Biochemist: The residue that catches my eye on this target is a phenylalanine, a large aromatic side chain that one of its helices offers to the binder. The target is a LuxR family transcriptional regulator from Variovorax boronicumulans, possibly just one domain of it, and the binder is a minibinder of 73 residues.
Target sequence: MNEWTHDVLGRLNQASEPSEVLAQLSVASRHLGFEHCAYGLRTLVPFTRQKTLMFSTYDERWNRRYIDAGYLQVDPTVAHGVHSGTPVVWDNEVFRNAPQMWDEARSFGLRVGWAQSVFEPDARVGMLTLARSGEPLTAAEMLAKDLLLQWLVHTAHRAFCRLLGGSPLEGIEPLSERQVEVLRWTGDGKTSDAIASILGISKPTVEFHLQNAMARLGVPTKSSAAAFASRLGLLN
Starting binder: MIKILNKPSEENQKEADKAMKALLRIADAVGEYYEAMGKDNKGAEELLKEITKLIPKHRKAIAEKFGVEYEED

Backbone model:
Amino acid sequence: MNEWTHDVLGRLNQASEPSEVLAQLSVASRHLGFEHCAYGLRTLVPFTRQKTLMFSTYDERWNRRYIDAGYLQVDPTVAHGVHSGTPVVWDNEVFRNAPQMWDEARSFGLRVGWAQSVFEPDARVGMLTLARSGEPLTAAEMLAKDLLLQWLVHTAHRAFCRLLGGSPLEGIEPLSERQVEVLRWTGDGKTSDAIASILGISKPTVEFHLQNAMARLGVPTKSSAAAFASRLGLLN
Amino acid sequence: MIKILNKPSEENQKEADKAMKALLRIADAVGEYYEAMGKDNKGAEELLKEITKLIPKHRKAIAEKFGVEYEED
């Protein structure tokens, strides 16, 4: 283990503020040959009201432009990263549907980049982005740095998650075993009558468990309860 | 740091959560009573059906009292 990785890990474990995590991420990024870094954390539920927090070393003028232009909605690295943990290396093909964003990012020195996401069972996803203005990111460099990049993305994500909280599970009362059973069959498309027959209980009992589960999860329908619980890993 | 936030006040949410937990304890107690009295007890079954209908109504009432989000089906 490199001496700098040991020091970074120690400081990340002791960090008490997100700004301290970003500072160590910046140190690690520079050891890996990148001038800039960013980290974003998104909650994926509810589907229509997802929330995103972003931290970066980028020029503040770029950060403001990113917000004002609504680039979060069109950024192809974000679009990829919300459903895949595979890395993205920036190129013209990746940004083919966001050419204005691509041109503007490059004018701020964000010309070469790498991004990768980490997914939590509780429907949170974090994405690390590393960027620089200089040398292209070759397959050889990627191979040489893969272990440290994987270490960094997971270590930074863990540190940010520890400090930021915001798990969708916070404040949700645990589901009972019966509620989980009823929601599993609901997710498979079974009616209350069918679930009652399958579980050997009355239809009113199934409906009671569904309403109770919906109330615990804070959702308005049995189908949304099944979807929400599934996304949070509560039905496994 | 860039934040995209859409939340009611923390104080109102805490009060709504407290009321919601109390409603859930009532519902759980009715469920326990029904299990103790047995499937064949019509009075206990009627109580279970009534609490099942009341849960969404009181979720809405809690949301209205504390100004928190509530989505109707």
């Amino acid at each position: 283990m490199n001496e700098w990785t040991h020091d970074v890990l120690g400081r990340l474990n002791q960090a008490s503020e997100p700004s301290e995590v970003l500072a160590q991420l910046s140190v690690a990024s520079r050891h890996l040959g990148f001038e800039h870094c960013a980290y974003g954390l998104r909650t994926l539920v509810p589907f229509t009201r997802q929330k995103t927090l972003m931290f970066s070393t980028y020029d503040e003028r770029w950060n403001r432009r990113y917000i004002d232009a609504g680039y979060l909605q069109v950024d192809p690295t974000v679009a990829h990263g919300v459903h895949s943990g595979t890395p993205v290396v920036w190129d013209n093909e990746v940004f083919r549907n966001a050419p204005q964003m691509w041109d503007e990012a490059r004018s701020f020195g964000l010309r070469v980049g790498w991004a990768q996401s980490v997914f939590e069972p509780d429907a949170r996803v974090g994405m690390l982005t590393l960027a620089r203005s200089g040398e292209p990111l070759t397959a050889a460099e990627m191979l040489a740095k893969d272990l440290l990049l994987q270490w960094l993305v997971h270590t930074a994500h863990r540190a940010f998650c520890r400090l930021l909280g915001g798990s969708p599970l916070e404040g949700i009362e645990p589901l009972s075993e019966r509620q989980v059973e009823v929601l599993r069959w609901t997710g498979d498309g079974k009616t209350s009558d069918a679930i009652a027959s399958i579980l050997g209980i009355s239809k009113p009992t199934v409906e009671f468990h569904l309403q109770n589960a919906m109330a615990r999860l804070g959702v308005p329908t049995k189908s949304s309860a099944a979807a929400f619980a599934s996304r949070l890993g509560l039905l496994n | 740091m860039i934040k995209i936030l859409n939340k009611p006040s923390e104080e109102n949410q805490k009060e709504a959560d407290k009321a919601m937990k109390a409603l859930l304890r009532i519902a759980d107690a009715v469920g326990e009573y029904y299990e103790a009295m047995g499937k064949d007890n019509k009075g206990a079954e009627e109580l279970l059906k009534e609490i099942t209908k009341l849960i969404p109504k009181h979720r809405k009432a809690i949301a209205e009292k504390f100004g928190v989000e509530y989505e109707e089906d």
In this numbering the phenylalanine is F208. What meets it at the outset?

Structural biologist: Four binder residues: A27 on the first helix, and L48, I51 and T52 on the second. Elsewhere, the binder's first strand pairs backbone to backbone with the target strand around T52 and M54, and binder D28 forms a salt bridge with target R216. Keep in mind that the structures and binding outcomes we discuss are all computed; none has been measured.

Biochemist: Start with L24D, on the first helix. What does L24 do there?

Structural biologist: L24 packs on the target's R216. With aspartate, the design falls far behind in the prediction, so the starting binder remains the working design. The model offers no pose of the mutant worth trusting. My inference is that a charged side chain gives up the greasy contact L24 made, and the nearby arginine doesn't make up for it.

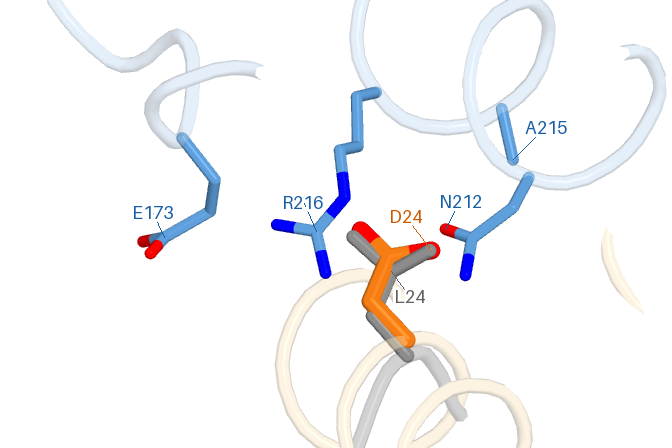
Close-up of L24D, with target residues E173, N212, A215 and R216 drawn. In every panel, a dashed line is a polar contact in that particular model; only those that persist from model to model count as bonds in the text.

Biochemist: One helical turn earlier, M20I. Does the side chain's shape matter?

Structural biologist: M20 packs on the target's A215. Isoleucine is predicted to be harmless: the two designs rank about level, and the working design is unchanged. I20 only grazes A215, but it is still hydrophobic, which may be why so little is lost.

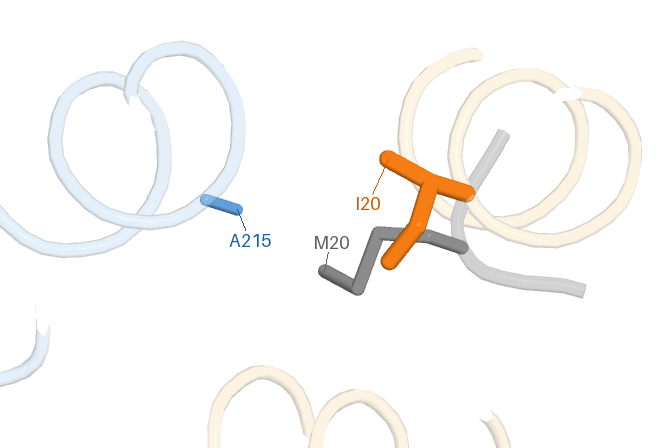
Close-up of M20I, with target residue A215 drawn.

Biochemist: The next round combines I2A, N12E, K39E and R59Q.

Structural biologist: Two of those residues matter at the interface. I2, on the strand, pairs with M54's backbone and packs on M54 and I67. R59, on the second helix, packs on A215 and G218, and its side chain hydrogen-bonds to V219's backbone. N12 and K39 have no steady contact with the target. The combination ranks far worse and is dropped. Its pose is too uncertain to read, and with four mutations at once, none can be singled out.

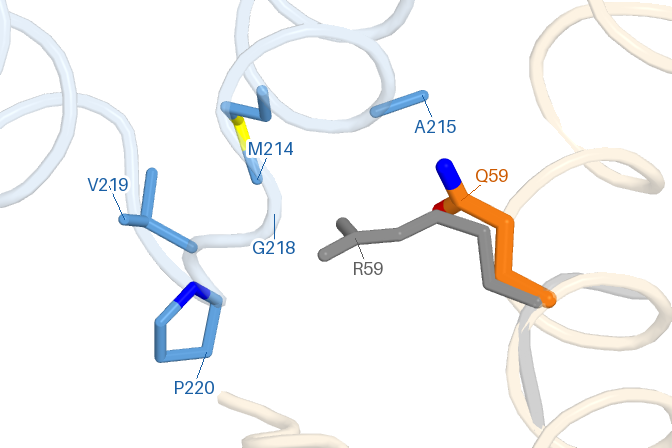
Close-up of R59Q, with target residues M214, A215, G218, V219 and P220 drawn.

Biochemist: Another group of four: I4L, K21Q, I51Y and E71P. What is at stake?

Structural biologist: I4 pairs with T52's backbone, K21 forms a salt bridge with the target's E173, I51 packs on F208, and E71 packs on P220. Predicted affinity is lower, though not drastically, and the working design stays. Again there is no dependable pose, so the contacts can't say which change hurts.

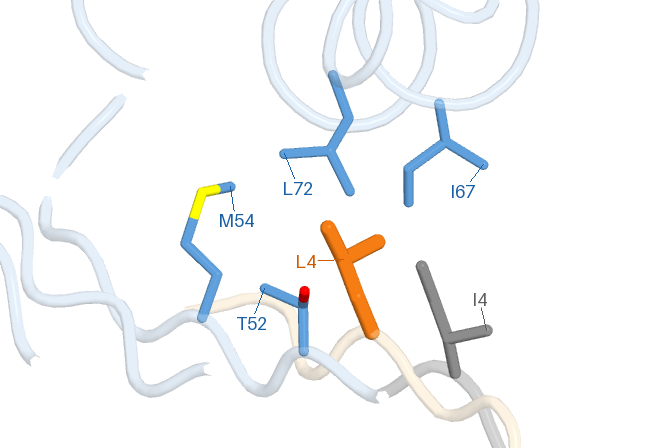
Close-up of I4L, with target residues T52, M54, I67 and L72 drawn.

Biochemist: Now position 59 by itself, as R59M. That gives up the arginine's hydrogen bond to V219.

Structural biologist: It does, along with its charge. Even so, the mutant comes out ahead in the prediction and becomes the working design. M59 still packs on A215 and G218 and now reaches the target's F47 as well. The whole pose shifts: K3 and L5 pair with the backbones of M54 and T52, and K3 forms a salt bridge with E60, while K21 lets go of E173 and A27 of F208. A flexible, uncharged side chain probably suits the aromatic F47 better.

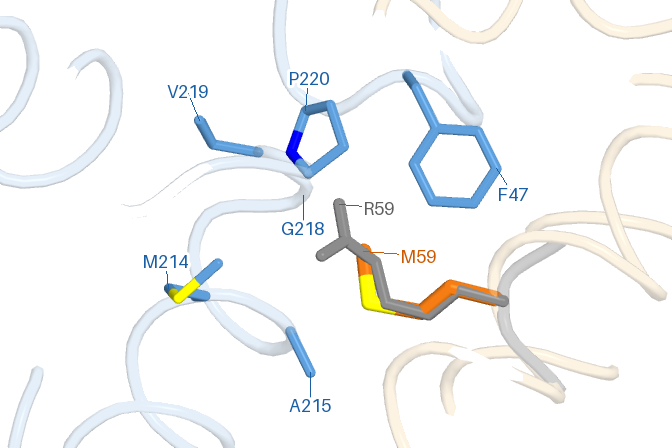
Close-up of R59M, with target residues F47, M214, A215, G218, V219 and P220 drawn.

Biochemist: What about E45K, a charge reversal near the start of the second helix?

Structural biologist: E45 makes only a marginal contact with the target's P204, so little seems to be at risk. Yet lysine is predicted to be very harmful, and the mutation is rejected. The contacts don't explain it, and the mutant has no reliable pose to consult.

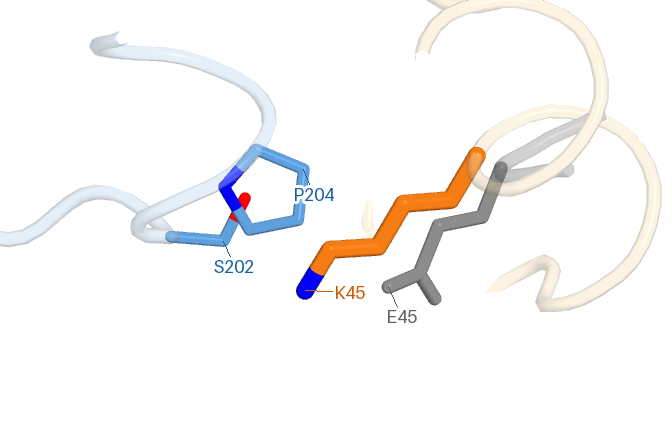
Close-up of E45K, with target residues S202 and P204 drawn.

Biochemist: Next, a conservative pair: L24V with E69D.

Structural biologist: In the working design, L24 packs on A215 and R216, and the backbone of E69, in the loop after the second helix, hydrogen-bonds to the target's Q50. The pair ranks better and is carried forward. V24 keeps both of its neighbors. D69 keeps the bond to Q50 and adds a salt bridge with R42, a sensible match of opposite charges. That may help, but the round can't divide the credit between the two.

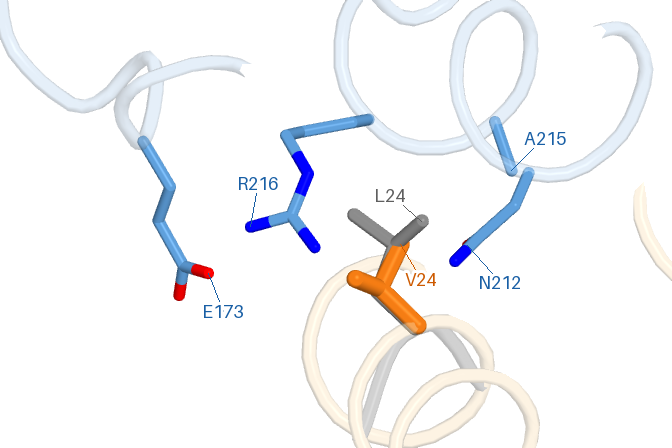
Close-up of L24V, with target residues E173, N212, A215 and R216 drawn.

Biochemist: Back on the strand, I4A. How much does that side chain do?

Structural biologist: I4 packs on the target's L53. Cut back to alanine, the design ranks far worse, and I4 stays. A4 scarcely meets L53, and the trouble spreads: L5 loses its backbone pairing with T52 and its packing on L72, and A16 loses T48. The likely reason is that alanine is too small to fill isoleucine's place.

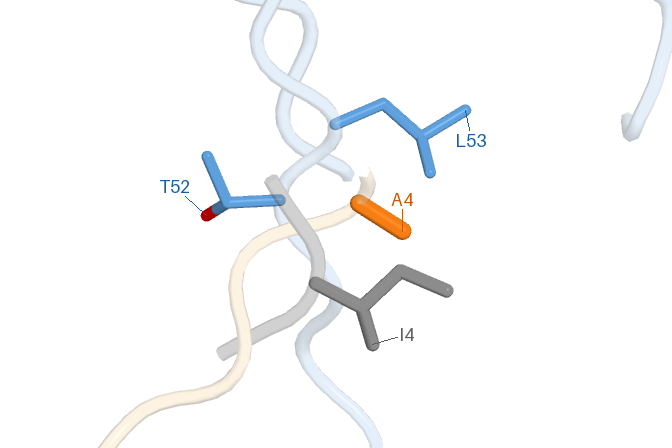
Close-up of I4A, with target residues T52 and L53 drawn.

Biochemist: Then four together: A19I, V24F, K42E and D69E.

Structural biologist: V24 packs on A215 and R216, and D69 holds R42 and Q50; A19 and K42 have no steady contact with the target. The set is predicted to be badly harmful, and the working design stands. No pose can be trusted. Phenylalanine might be too bulky at 24, but nothing here isolates it.

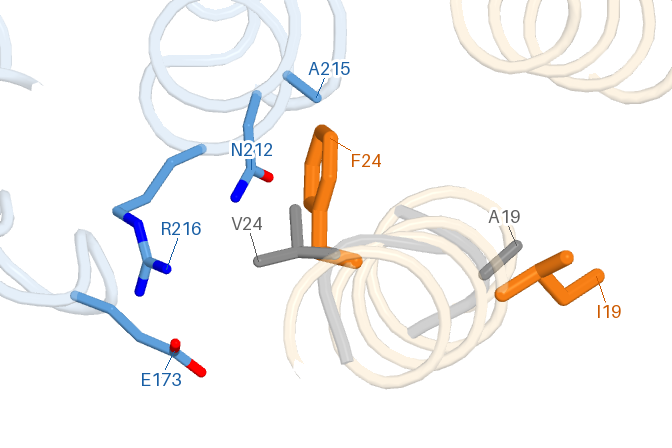
Close-up of V24F and A19I, with target residues E173, N212, A215 and R216 drawn.

Biochemist: And L5I, L48T, I51K and A63L?

Structural biologist: All four sit at the interface. L5 pairs with T52's backbone and packs on T52 and L72, L48 and I51 both pack on F208, and A63 packs on F47. Predicted affinity is much lower, and the group is discarded. The pose is unreliable, but two of the mutations put polar or charged groups where F208 had greasy neighbors, a plausible part of the problem.

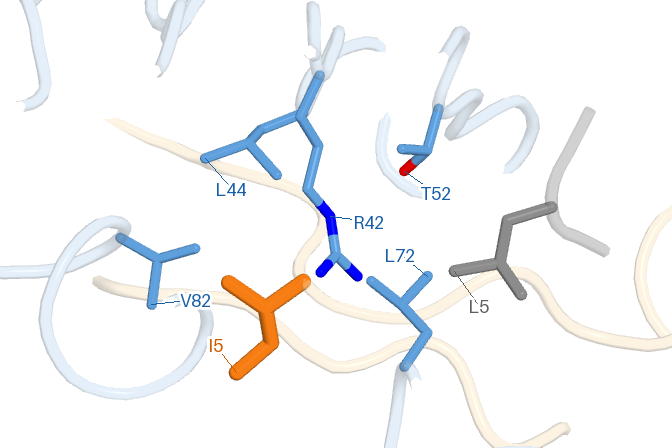
Close-up of L5I, with target residues R42, L44, T52, L72 and V82 drawn.

Biochemist: The following set is K3A, M20L, A36L and G43D.

Structural biologist: K3 pairs with M54's backbone and packs on I67, while M20 packs on F47, T48 and A215. A36 and G43 have no steady contact with the target. Together the mutations come out ahead in the prediction, and this becomes the working design. Oddly, A3 and L20 keep the same partners as before, and positions 36 and 43 still touch nothing steadily. Around them, I2 trades F55 for N63, K7 pairs with Q50's backbone, and M59 regains G218. The contacts don't show which mutation deserves the credit.

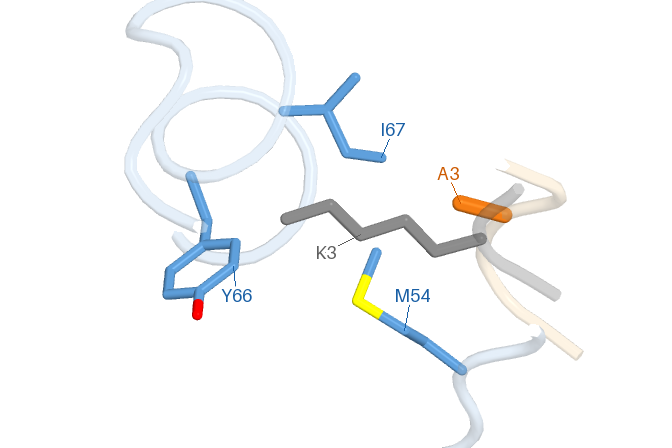
Close-up of K3A, with target residues M54, Y66 and I67 drawn.

Biochemist: Position 59 again: M59T.

Structural biologist: M59 now packs on F47, M214, A215 and G218. Threonine ranks worse, so methionine stays. T59 holds on to F47 alone. K21 gains a hydrogen bond to G171's backbone, but D73 loses one to K222's. Threonine is shorter and more polar, which probably costs it the rest of the patch.

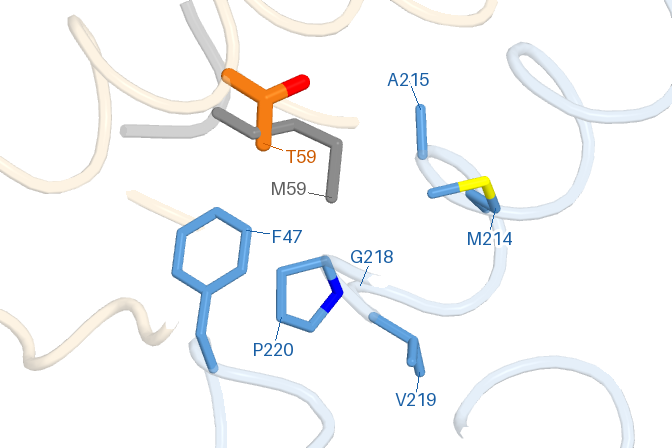
Close-up of M59T, with target residues F47, M214, A215, G218, V219 and P220 drawn.

Biochemist: A16K, on the first helix?

Structural biologist: A16 packs on the target's T48. Lysine is predicted to be severely harmful and goes no further. K16 has no steady partner, and the strand suffers too, with L5 losing T52 and L72. A long, charged side chain seems a poor substitute for a small one here.

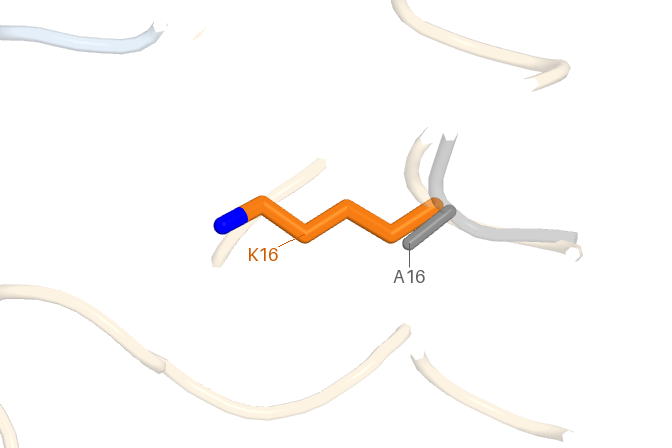
Close-up of A16K, with no target residue close enough to be drawn.

Biochemist: Q13R together with I51K adds two positive charges.

Structural biologist: Q13 packs on the target's R49, and I51 on F208. The pair falls far behind in the prediction and is set aside. There is no firm pose, but an arginine beside R49 would bring like charges together, and a lysine would replace a greasy partner of F208. Either could contribute.

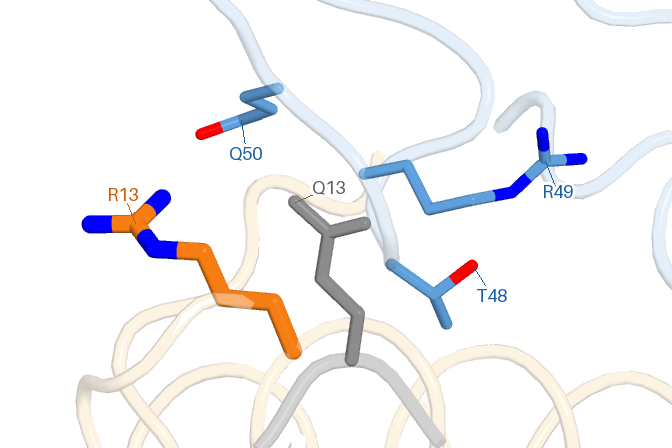
Close-up of Q13R, with target residues T48, R49 and Q50 drawn.

Biochemist: A16Q with G31Y brings a new aromatic ring toward F208.

Structural biologist: A16 still packs on T48, while G31 just brushes F208. Y31 does deliver: it packs on F208 and H209 and hydrogen-bonds to H209. The design nevertheless ranks far worse, and the working design holds. Q16 loses T48, I2 loses M54, and A3 loses I67. Perhaps the new contacts come at the strand's expense, though the two mutations can't be separated.

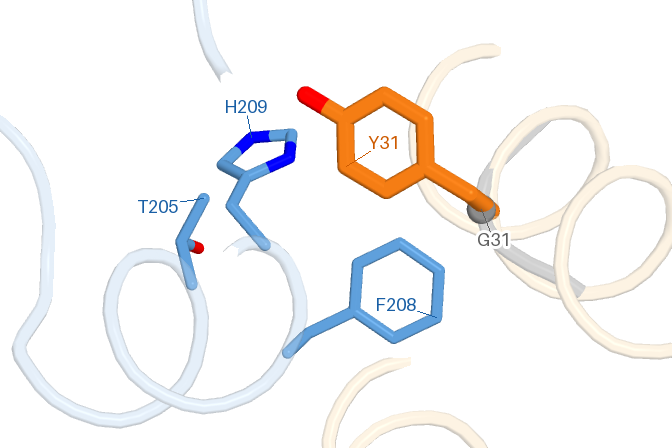
Close-up of G31Y, with target residues T205, F208 and H209 drawn.

Biochemist: Then I2K with M59R, which restores the arginine at 59.

Structural biologist: I2 pairs with M54's backbone and packs on M54 and N63; M59 covers its usual patch. Predicted affinity drops a long way, and both mutations are rejected. The pose moves, K2 makes only faint contacts, and R59 packs on V219 and P220 instead. Two greasy anchors have become charged, which likely hurts, in shares we can't assign.

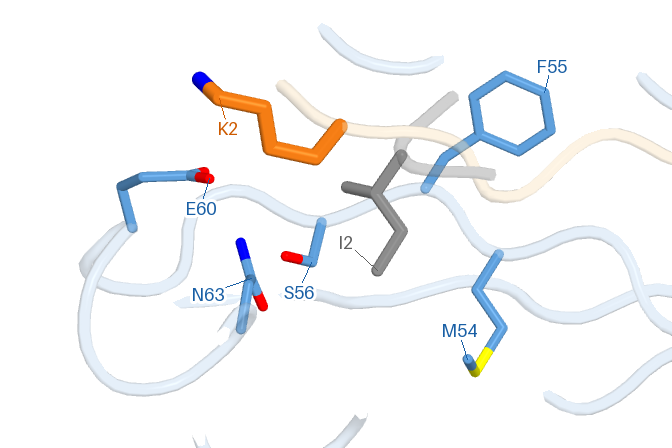
Close-up of I2K, with target residues M54, F55, S56, E60 and N63 drawn.

Biochemist: A gentler one: L48V.

Structural biologist: L48 packs on F208. Valine comes out behind in the prediction, so leucine stays. V48 still packs on F208, and Q13 even gains a hydrogen bond to Q50's backbone. The contact list doesn't account for the drop; valine's smaller size may.

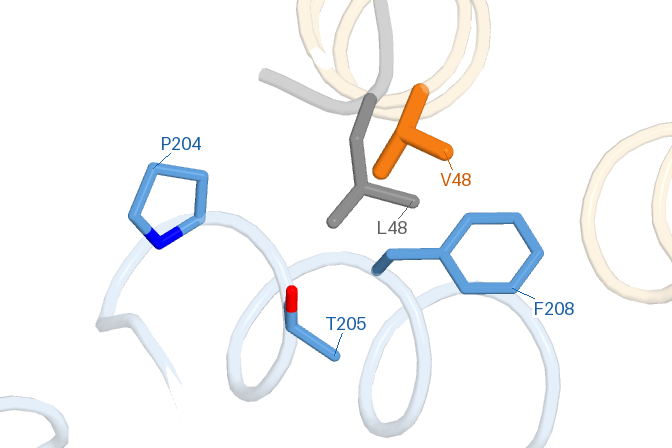
Close-up of L48V, with target residues P204, T205 and F208 drawn.

Biochemist: And the larger option, L48F, paired with K7R?

Structural biologist: K7 pairs with Q50's backbone and hydrogen-bonds to Q73; L48 is as before. The pair ranks far worse and is not kept. F48 spreads over P204, T205 and F208, but R7 has no steady contact, I51 loses F208, I62 loses F47, and D69 loses R42. Arginine keeps lysine's charge, so charge alone can't be the reason.

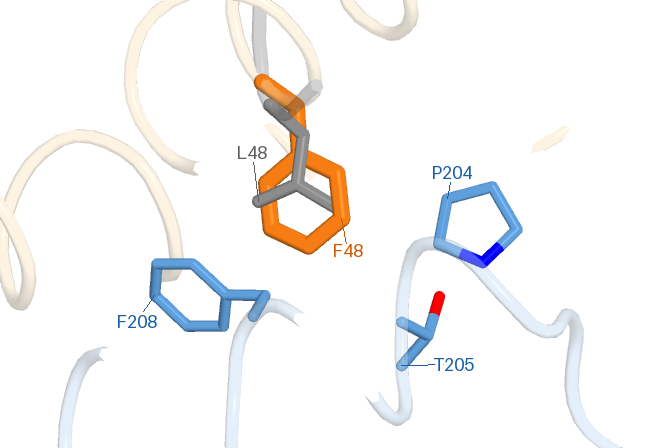
Close-up of L48F, with target residues P204, T205 and F208 drawn.

Biochemist: So which design stands as the overall best?

Structural biologist: The one that took on K3A, M20L, A36L and G43D, on top of R59M, L24V and E69D. It is predicted to bind far better than the starting binder.
Best design: MIAILNKPSEENQKEADKALKALVRIADAVGEYYELMGKDNKDAEELLKEITKLIPKHMKAIAEKFGVDYEED

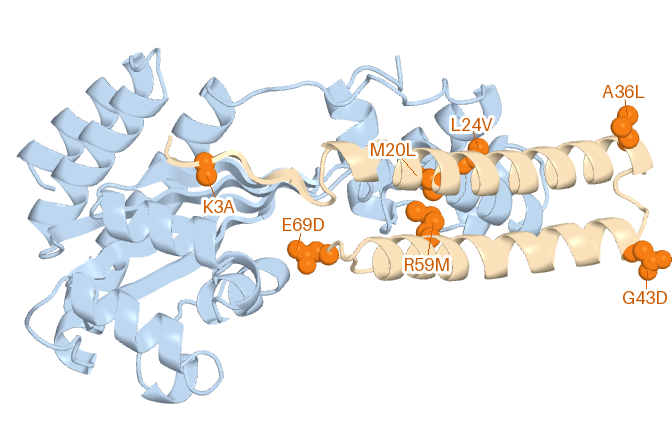
The whole final complex, with the target in pale blue, the binder in pale orange, and the side chains that differ from the start as orange spheres.

Biochemist: What, then, does this target want from a binder?

Structural biologist: The predictions favor a greasy core framed by a paired strand and a few acids. On the strand, keep a large hydrophobic residue at 4, since alanine alone is costly. I2 and L5 look similar in role, but were changed only in company. Position 3 appears to tolerate alanine.

On the first helix, 16 should stay small: lysine alone fails badly. Position 20 accepts various hydrophobic side chains. At 24, use a hydrophobic one of modest size; aspartate fails alone, while the doubt about phenylalanine comes from a group.

On the second helix, methionine at 59 beats both arginine and threonine in direct comparisons, reaching F47 and the A215 patch. Leucine suits 48 better than valine does. I51 also serves F208, though its replacements were never tested singly. Leave E45 alone, even without an explanation.

Biochemist: And the charges?

Structural biologist: Acids suit the target's arginines: D17 faces R49, D28 faces R216, and D69 faces R42. The first two were never varied, and 69 changed only alongside others, so that advice rests on contacts. Avoid placing charge in the greasy patches, and don't chase new contacts for their own sake. Y31 gained several, in a design that still ranked far behind.